User: The target is a bacterial SCP2 domain-containing protein.

Target sequence: MAKKEDILEALADYKVQCNENKRLRRMQRDWSRLLHFVAEDTGDIFTMEVVKGEIVSYQAGAGGTPDVIVTATSEDLCDMFWGDLNPSQKYLAGQIKVKASQEDVVRLDAITMIIWPDV

Starting minibinder: MRELNEALDAFVVLFKLGGGFLSVFYDDIVAEIRERKGVDPSYLARRFRRHGVDISESVAKYLLQVLEVLAEEYLERARQRRRRRRRRR

Predicted starting complex, target first:
């Protein structure tokens, strides 16, 4: 079980990794979304705002109306944001759940493939 | 090397199995898709419909961009491996 503070620390690094990757930012320029990440074991919710491919903010708590909802255990969310797990295998096993349009699933998956191609 | 259409059809099947997650089972498919001449968003969408998956043209366009990136990474790694092996002869 990962604490709220641990996930916020991972999100800080995730934001840096995504925003510093010029290829990812270029490919995601037409993508602006509000995302919720739900830790199903703790009940914690984290809100992330993406504007034109840039992560502009993140915070604890359920803000706004999400375009994308990702649900996983607190440990899996933390590992995902650190780049310590590839979410695709967990998604196939039903351990990470995504409520999103088909386009947004593709956009999310592209992030991991571009910033951590070896994971 | 498989024909491009067979590689695209296999990719669509893997996309369908992964629920839109492209990184699932990409290893051999990326190698087969690197020659994408004559593939445009409409053509890709037609391959998806062949397998009962309806994607928009904007999604198809983005998928082609992702496939191009992955193909470049795969080719770069393969080139580096071949250079190192030749230098060891």
């Amino acid at each position: 079980m990962a604490k709220k503070e641990d996930i916020l620390e991972a999100l800080a690094d995730y934001k840096v990794q995504c925003n510093e990757n010029k290829r990812l930012r270029r490919m995601q320029r037409d993508w602006s979304r509000l995302l919720h990440f739900v830790a199903e074991d703790t009940g914690d919710i984290f809100t992330m705002e993406v504007v034109k491919g840039e992560i502009v903010s993140y915070q604890a708590g359920a803000g706004g109306t999400p375009d994308v909802i990702v649900t996983a255990t607190s440990e899996d969310l933390c590992d995902m944001f650190w780049g310590d797990l590839n979410p695709s295998q967990k998604y196939l096993a039903g351990q990470i759940k995504v409520k999103a349009s088909q386009e947004d699933v593709v956009r999310l998956d592209a992030i991991t493939m571009i910033i951590w191609p070896d994971v | 090397m498989r024909e491009l259409n067979e590689a695209l059809d296999a990719f669509v099947v893997l996309f369908k199995l992964g629920g839109g997650f492209l990184s699932v089972f990409y290893d051999d498919i990326v190698a087969e898709i690197r020659e994408r001449k004559g593939v445009d968003p409409s053509y890709l969408a037609r391959r998806f419909r062949r397998h009962g998956v309806d994607i928009s043209e904007s999604v198809a366009k983005y998928l082609l961009q992702v496939l191009e990136v992955l193909a470049e990474e795969y080719l770069e790694r393969a080139r580096q491996r071949r250079r190192r092996r030749r230098r060891r002869r």

Everything said here about structures and binding comes from computational prediction, not measurement.

What does L17→Q do in the binder's first helix?

Reply: L17 has no steady contact with the target, and the design ranks about the same. Q17 only grazes target L92, so the position probably contributes little. Binder E72 gains a salt bridge to target R23, but the mutation is not kept.

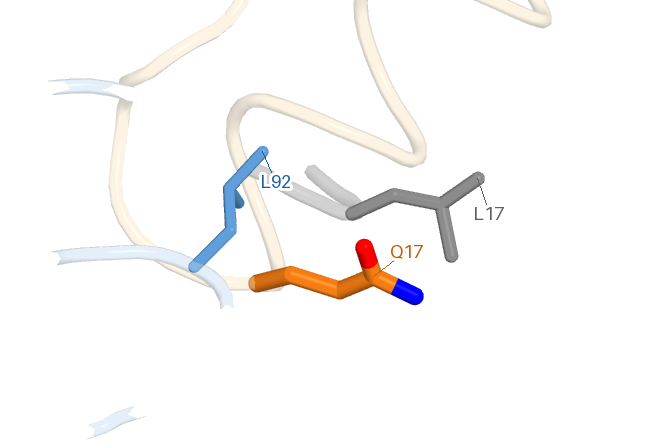
L17→Q near target L92, with the old side chain gray, the new one orange and target residues blue. Dashes in these pictures mark polar contacts in a single prediction; the text counts only contacts that most of the models share.

User: What about L17→M + L63→N?

Reply: Unlike L17, L63 in helix 4 rests against the target, at V106. Predicted affinity decreases, and the binder cannot be placed reliably. A polar asparagine may suit that hydrophobic contact poorly, though neither mutation is tested alone.

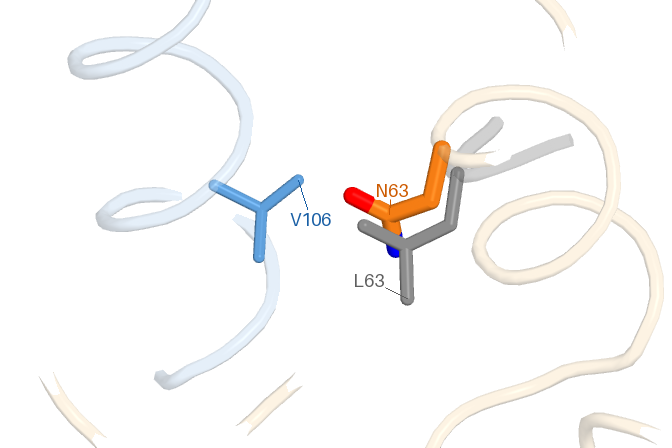
L63→N beside target V106.

User: And V69→L, further along helix 4?

Reply: V69 sits against target R23 and M27. Leucine is expected to hurt, and no dependable binding arrangement emerges. The site may favor valine's compact shape.

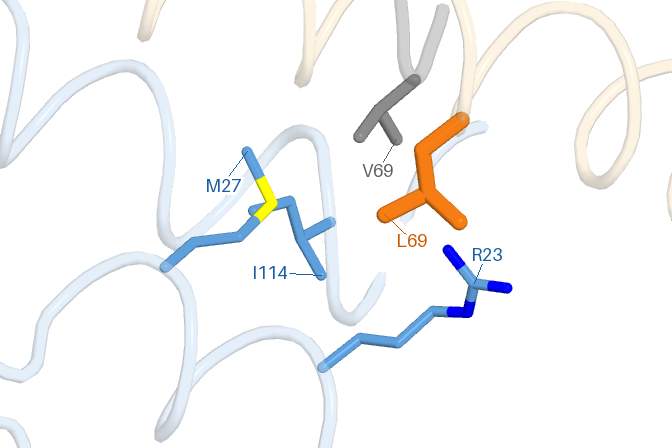
V69→L with target R23, M27 and I114.

User: How does G20→V fare?

Reply: G20, in the loop after helix 1, lightly brushes target V105, V106 and D109. The design ranks lower, with its placement uncertain. The loop may need glycine's small size or backbone freedom.

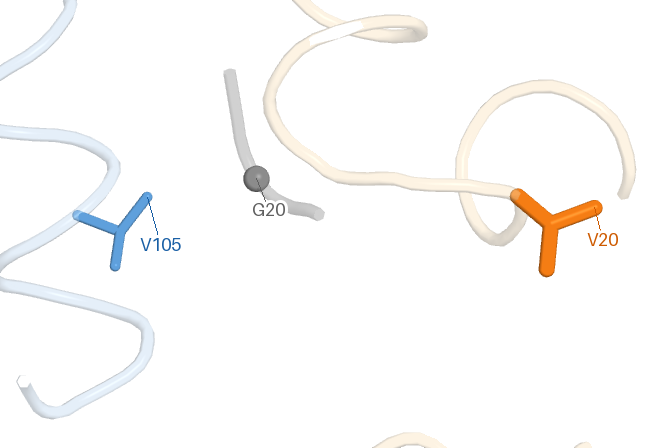
G20→V overlaid on the earlier design's pose, near target V105.

User: What happens with F15→V?

Reply: F15 in helix 1 lies against target Q102 and V106. The mutation is predicted to be damaging and leaves no trustworthy pose. Valine is probably too short to cover the surface that the ring does.

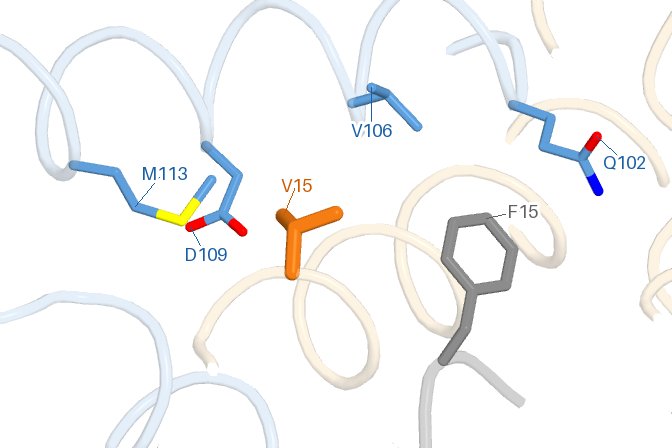
F15→V overlaid on the earlier design's pose, with target Q102, V106, D109 and M113.

User: And Y62→R + V69→E?

Reply: Y62 in helix 4 touches target M27, Q28, V106, R107 and A110 and hydrogen-bonds to Q28, while V69 meets target R23 and M27. This design scores below the start, without a reliable placement. Both mutations bring charge to largely nonpolar contacts, so either could be responsible.

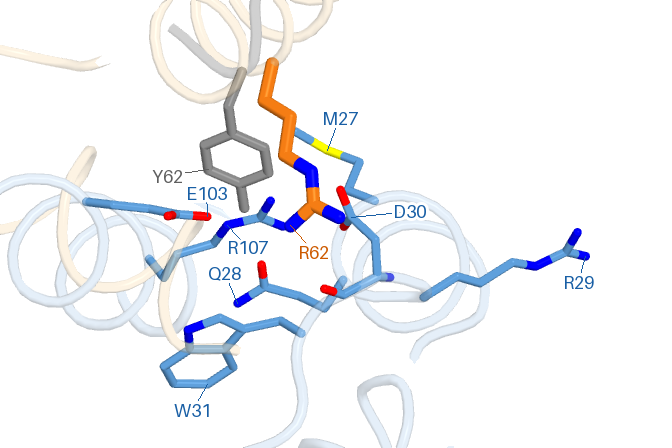
Y62→R overlaid on the earlier design's pose, with target residues including M27, Q28, E103 and R107.

User: What does M1→P + S58→R + E73→L do?

Reply: M1 at the terminus and S58 in helix 4 make no steady contact, while E73 in helix 4 forms a salt bridge with target R23. Predicted affinity increases, making this the best design so far.

R58 forms salt bridges with target D30 and E103, despite the target's positive R107 nearby. L73 packs against target R23, whose salt bridge passes to binder E72, and binder V69 reaches target I114. P1 stays uninvolved. The new charge pairs plausibly help, but no mutation is isolated.

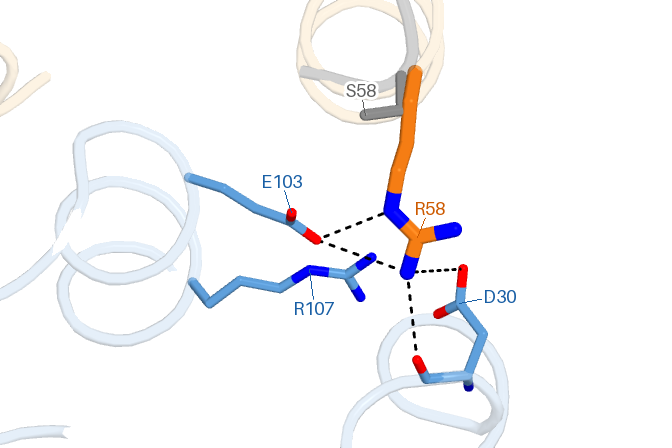
S58→R with target D30, E103 and R107.

User: Building on that, what about V24→L + S42→D + Y43→E?

Reply: Loop residue V24 touches target S88 and L92, while S42 and Y43 in helix 3 have no steady partners on the target. The combination ranks lower. L24 keeps the same contacts, the new acidic residues make none, and binder Y62 loses target A110. These contacts do not identify a cause.

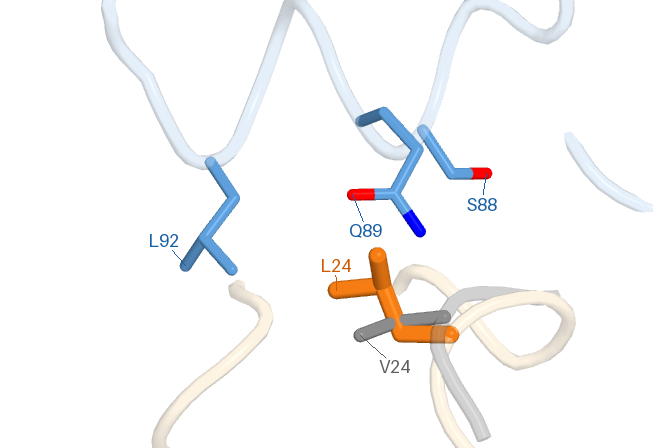
V24→L with target S88, Q89 and L92.

User: And G19→V + Q65→E?

Reply: G19 in the loop skims target Y91 and V105, and Q65 in helix 4 skims target M27. The pair is expected to hurt. V19 settles on target L92, but binder F21 loses target Y91 and V105, and binder L22 loses its backbone hydrogen bond to target D109. Added bulk may distort the loop, although E65 could also contribute.

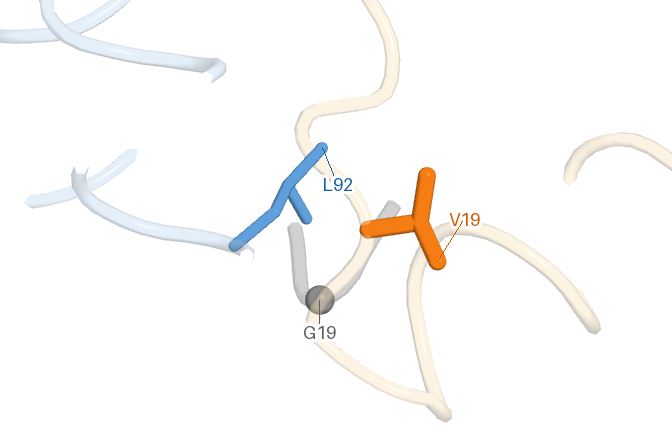
G19→V beside target L92.

User: What about I55→T + V69→I + L73→Y?

Reply: I55, in the loop before helix 4, grazes target Q102. V69 contacts target M27 and I114, and L73 contacts target R23. The design scores below the best design so far.

T55 hydrogen-bonds to target Q102, and Y73 lies on target P117 and D118, hydrogen-bonding to the latter. However, I69 trades target I114 for R23, and binder S23 loses a hydrogen bond to target D109. The gains apparently do not offset the losses.

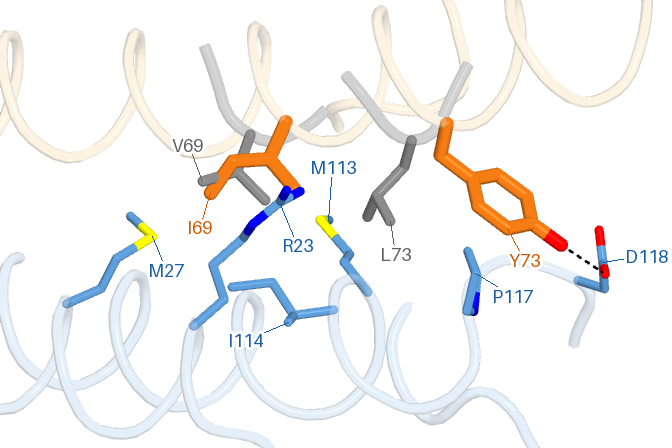
V69→I + L73→Y with target R23, M27, M113, I114, P117 and D118.

User: What does R36→A do in helix 2?

Reply: R36 has no steady target contact. The mutation is predicted to be advantageous and is carried forward. A36 makes no contact either, while binder V69 gains target R23 and binder R58 loses its packing against target E103. The contacts do not explain the improvement.

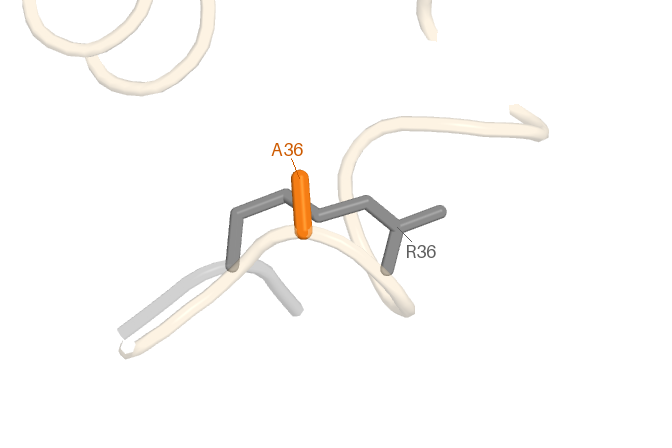
R36→A, with no target residue close enough to draw.

User: How does V69→L fare in this background?

Reply: V69 now touches target R23, M27 and I114. With leucine, predicted affinity decreases. L69 keeps R23 and I114 but loses M27, suggesting that a longer side chain fits this patch less well.

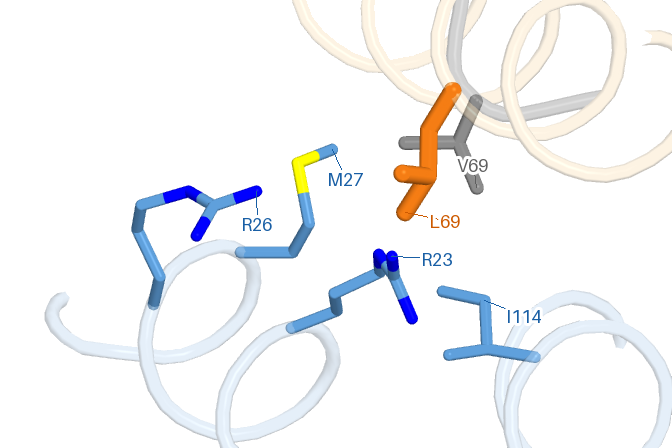
V69→L with target R23, R26, M27 and I114.

User: And G20→V here?

Reply: G20 still brushes target V105, V106 and D109. The design ranks lower. The binder shifts, V20 grazes target L92, and binder F21 loses target S88, Y91 and V105. Valine seems to pull the neighboring ring off its site.

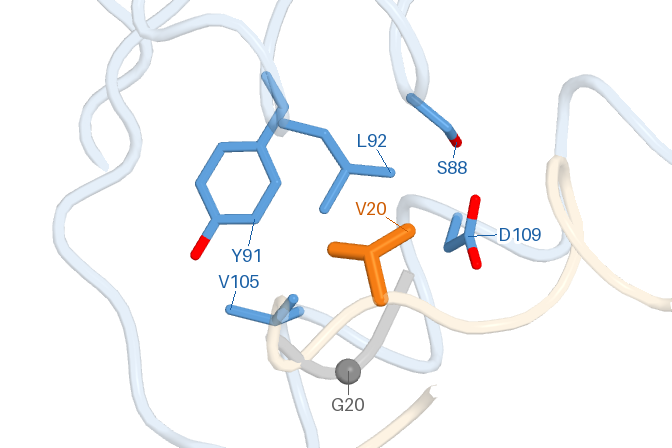
G20→V with target S88, Y91, L92, V105 and D109.

User: What about V59→F + L70→M, both in helix 4?

Reply: V59 rests on target E103, and L70 on target M113. Predicted affinity increases greatly, and this becomes the best design so far. F59 spans target E103 and V106, while M70 stays on M113.

Binder L22 loses target M113, binder Y62 loses target A110, and binder S23 loses its hydrogen bond to target S88. Fuller hydrophobic coverage of V106 and methionine's flexibility may outweigh this, but their shares cannot be separated.

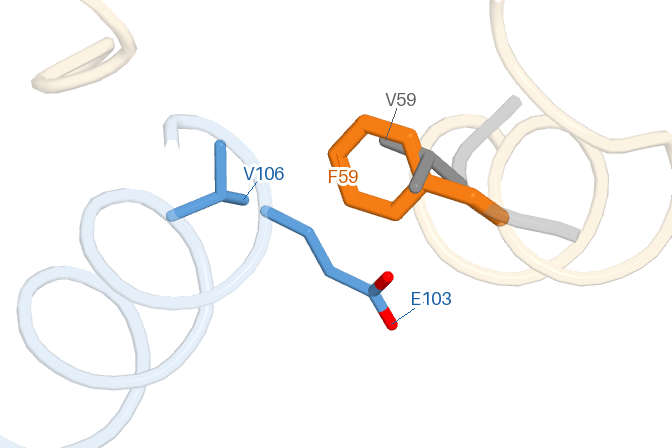
V59→F with target E103 and V106.

User: From there, what does G20→V + Q65→E do?

Reply: G20 makes only glancing contact with target Q102, V105, V106 and D109, as Q65 does with target M27. The design scores far below the best design so far. V20 skims V105 and D109, and E65 packs against M27, but binder S23 loses its hydrogen bonds to D109 and binder V24 loses target S88. A disturbed loop is the likely reason, consistent with G20→V alone.

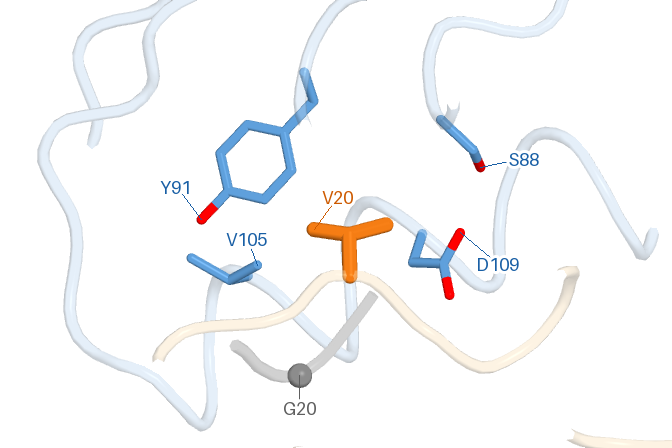
G20→V with the old binder overlaid on the new pose, near target S88, Y91, V105 and D109.

User: And G20→V + L44→I?

Reply: G20 has those same light contacts, and L44 in helix 3 has no steady ones. The pair is predicted to be very damaging. V20 grazes target Y91, L92, V105 and V106, while I44 stays out of the interface. Binder V24 loses target S88, and binder Y62 and L63 both lose target V106. Loop strain may spread to helix 4, though an effect of I44 is not excluded.

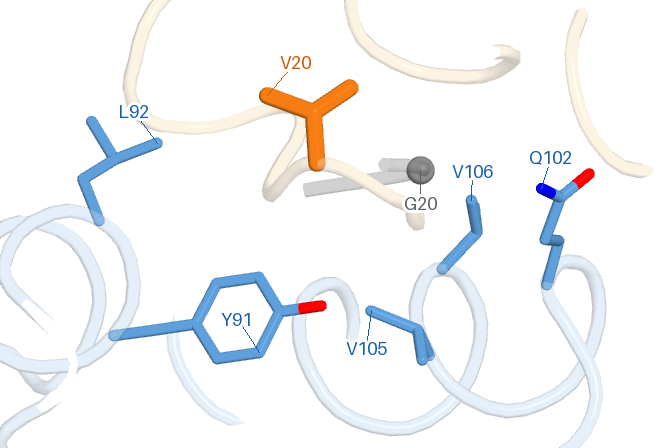
G20→V with target Y91, L92, Q102, V105 and V106.

User: Which design is best overall?

Reply: The one carrying M1→P + R36→A + S58→R + V59→F + L70→M + E73→L ranks far higher than the start, with a confidently predicted interface.

Its sequence: PRELNEALDAFVVLFKLGGGFLSVFYDDIVAEIREAKGVDPSYLARRFRRHGVDISERFAKYLLQVLEVMAELYLERARQRRRRRRRRR

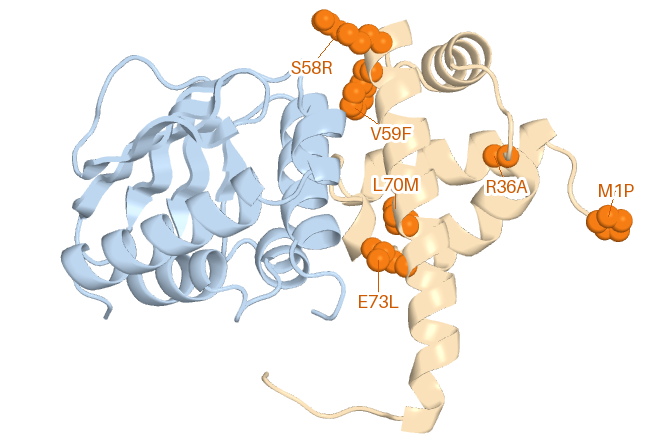
The final complex, with the target pale blue, the binder pale orange and side chains that differ from the start as orange spheres.

User: What does this target want from a binder?

Reply: The predictions favor aromatic and hydrophobic side chains around target V106, supplied by binder F15, F59, Y62 and L63, with Y62 also hydrogen-bonding to target Q28. In the binder's loop, they favor glycine at 20 and probably 19, the F21 ring against target Y91 and V105, and V24 against target S88 and L92. Binder L22 and S23 anchor that loop through hydrogen bonds to target D109.

Along helix 4, the favored design places compact V69 on target R23 and M27, and nonpolar M70 and L73 on target M113. Polar contacts complete the interface: binder E72 with target R23, binder R77 with the backbone of target P117, and binder R88 with target D84. Binder R58 arrives in a favorable combination, but its salt bridges are not among the final contacts.

The predictions argue against valine at binder positions 15 and 20 and leucine at 69. Less certainly, since the evidence comes from combined mutations, they disfavor bulk at 19 and charged or strongly polar replacements at 62, 63 and 69.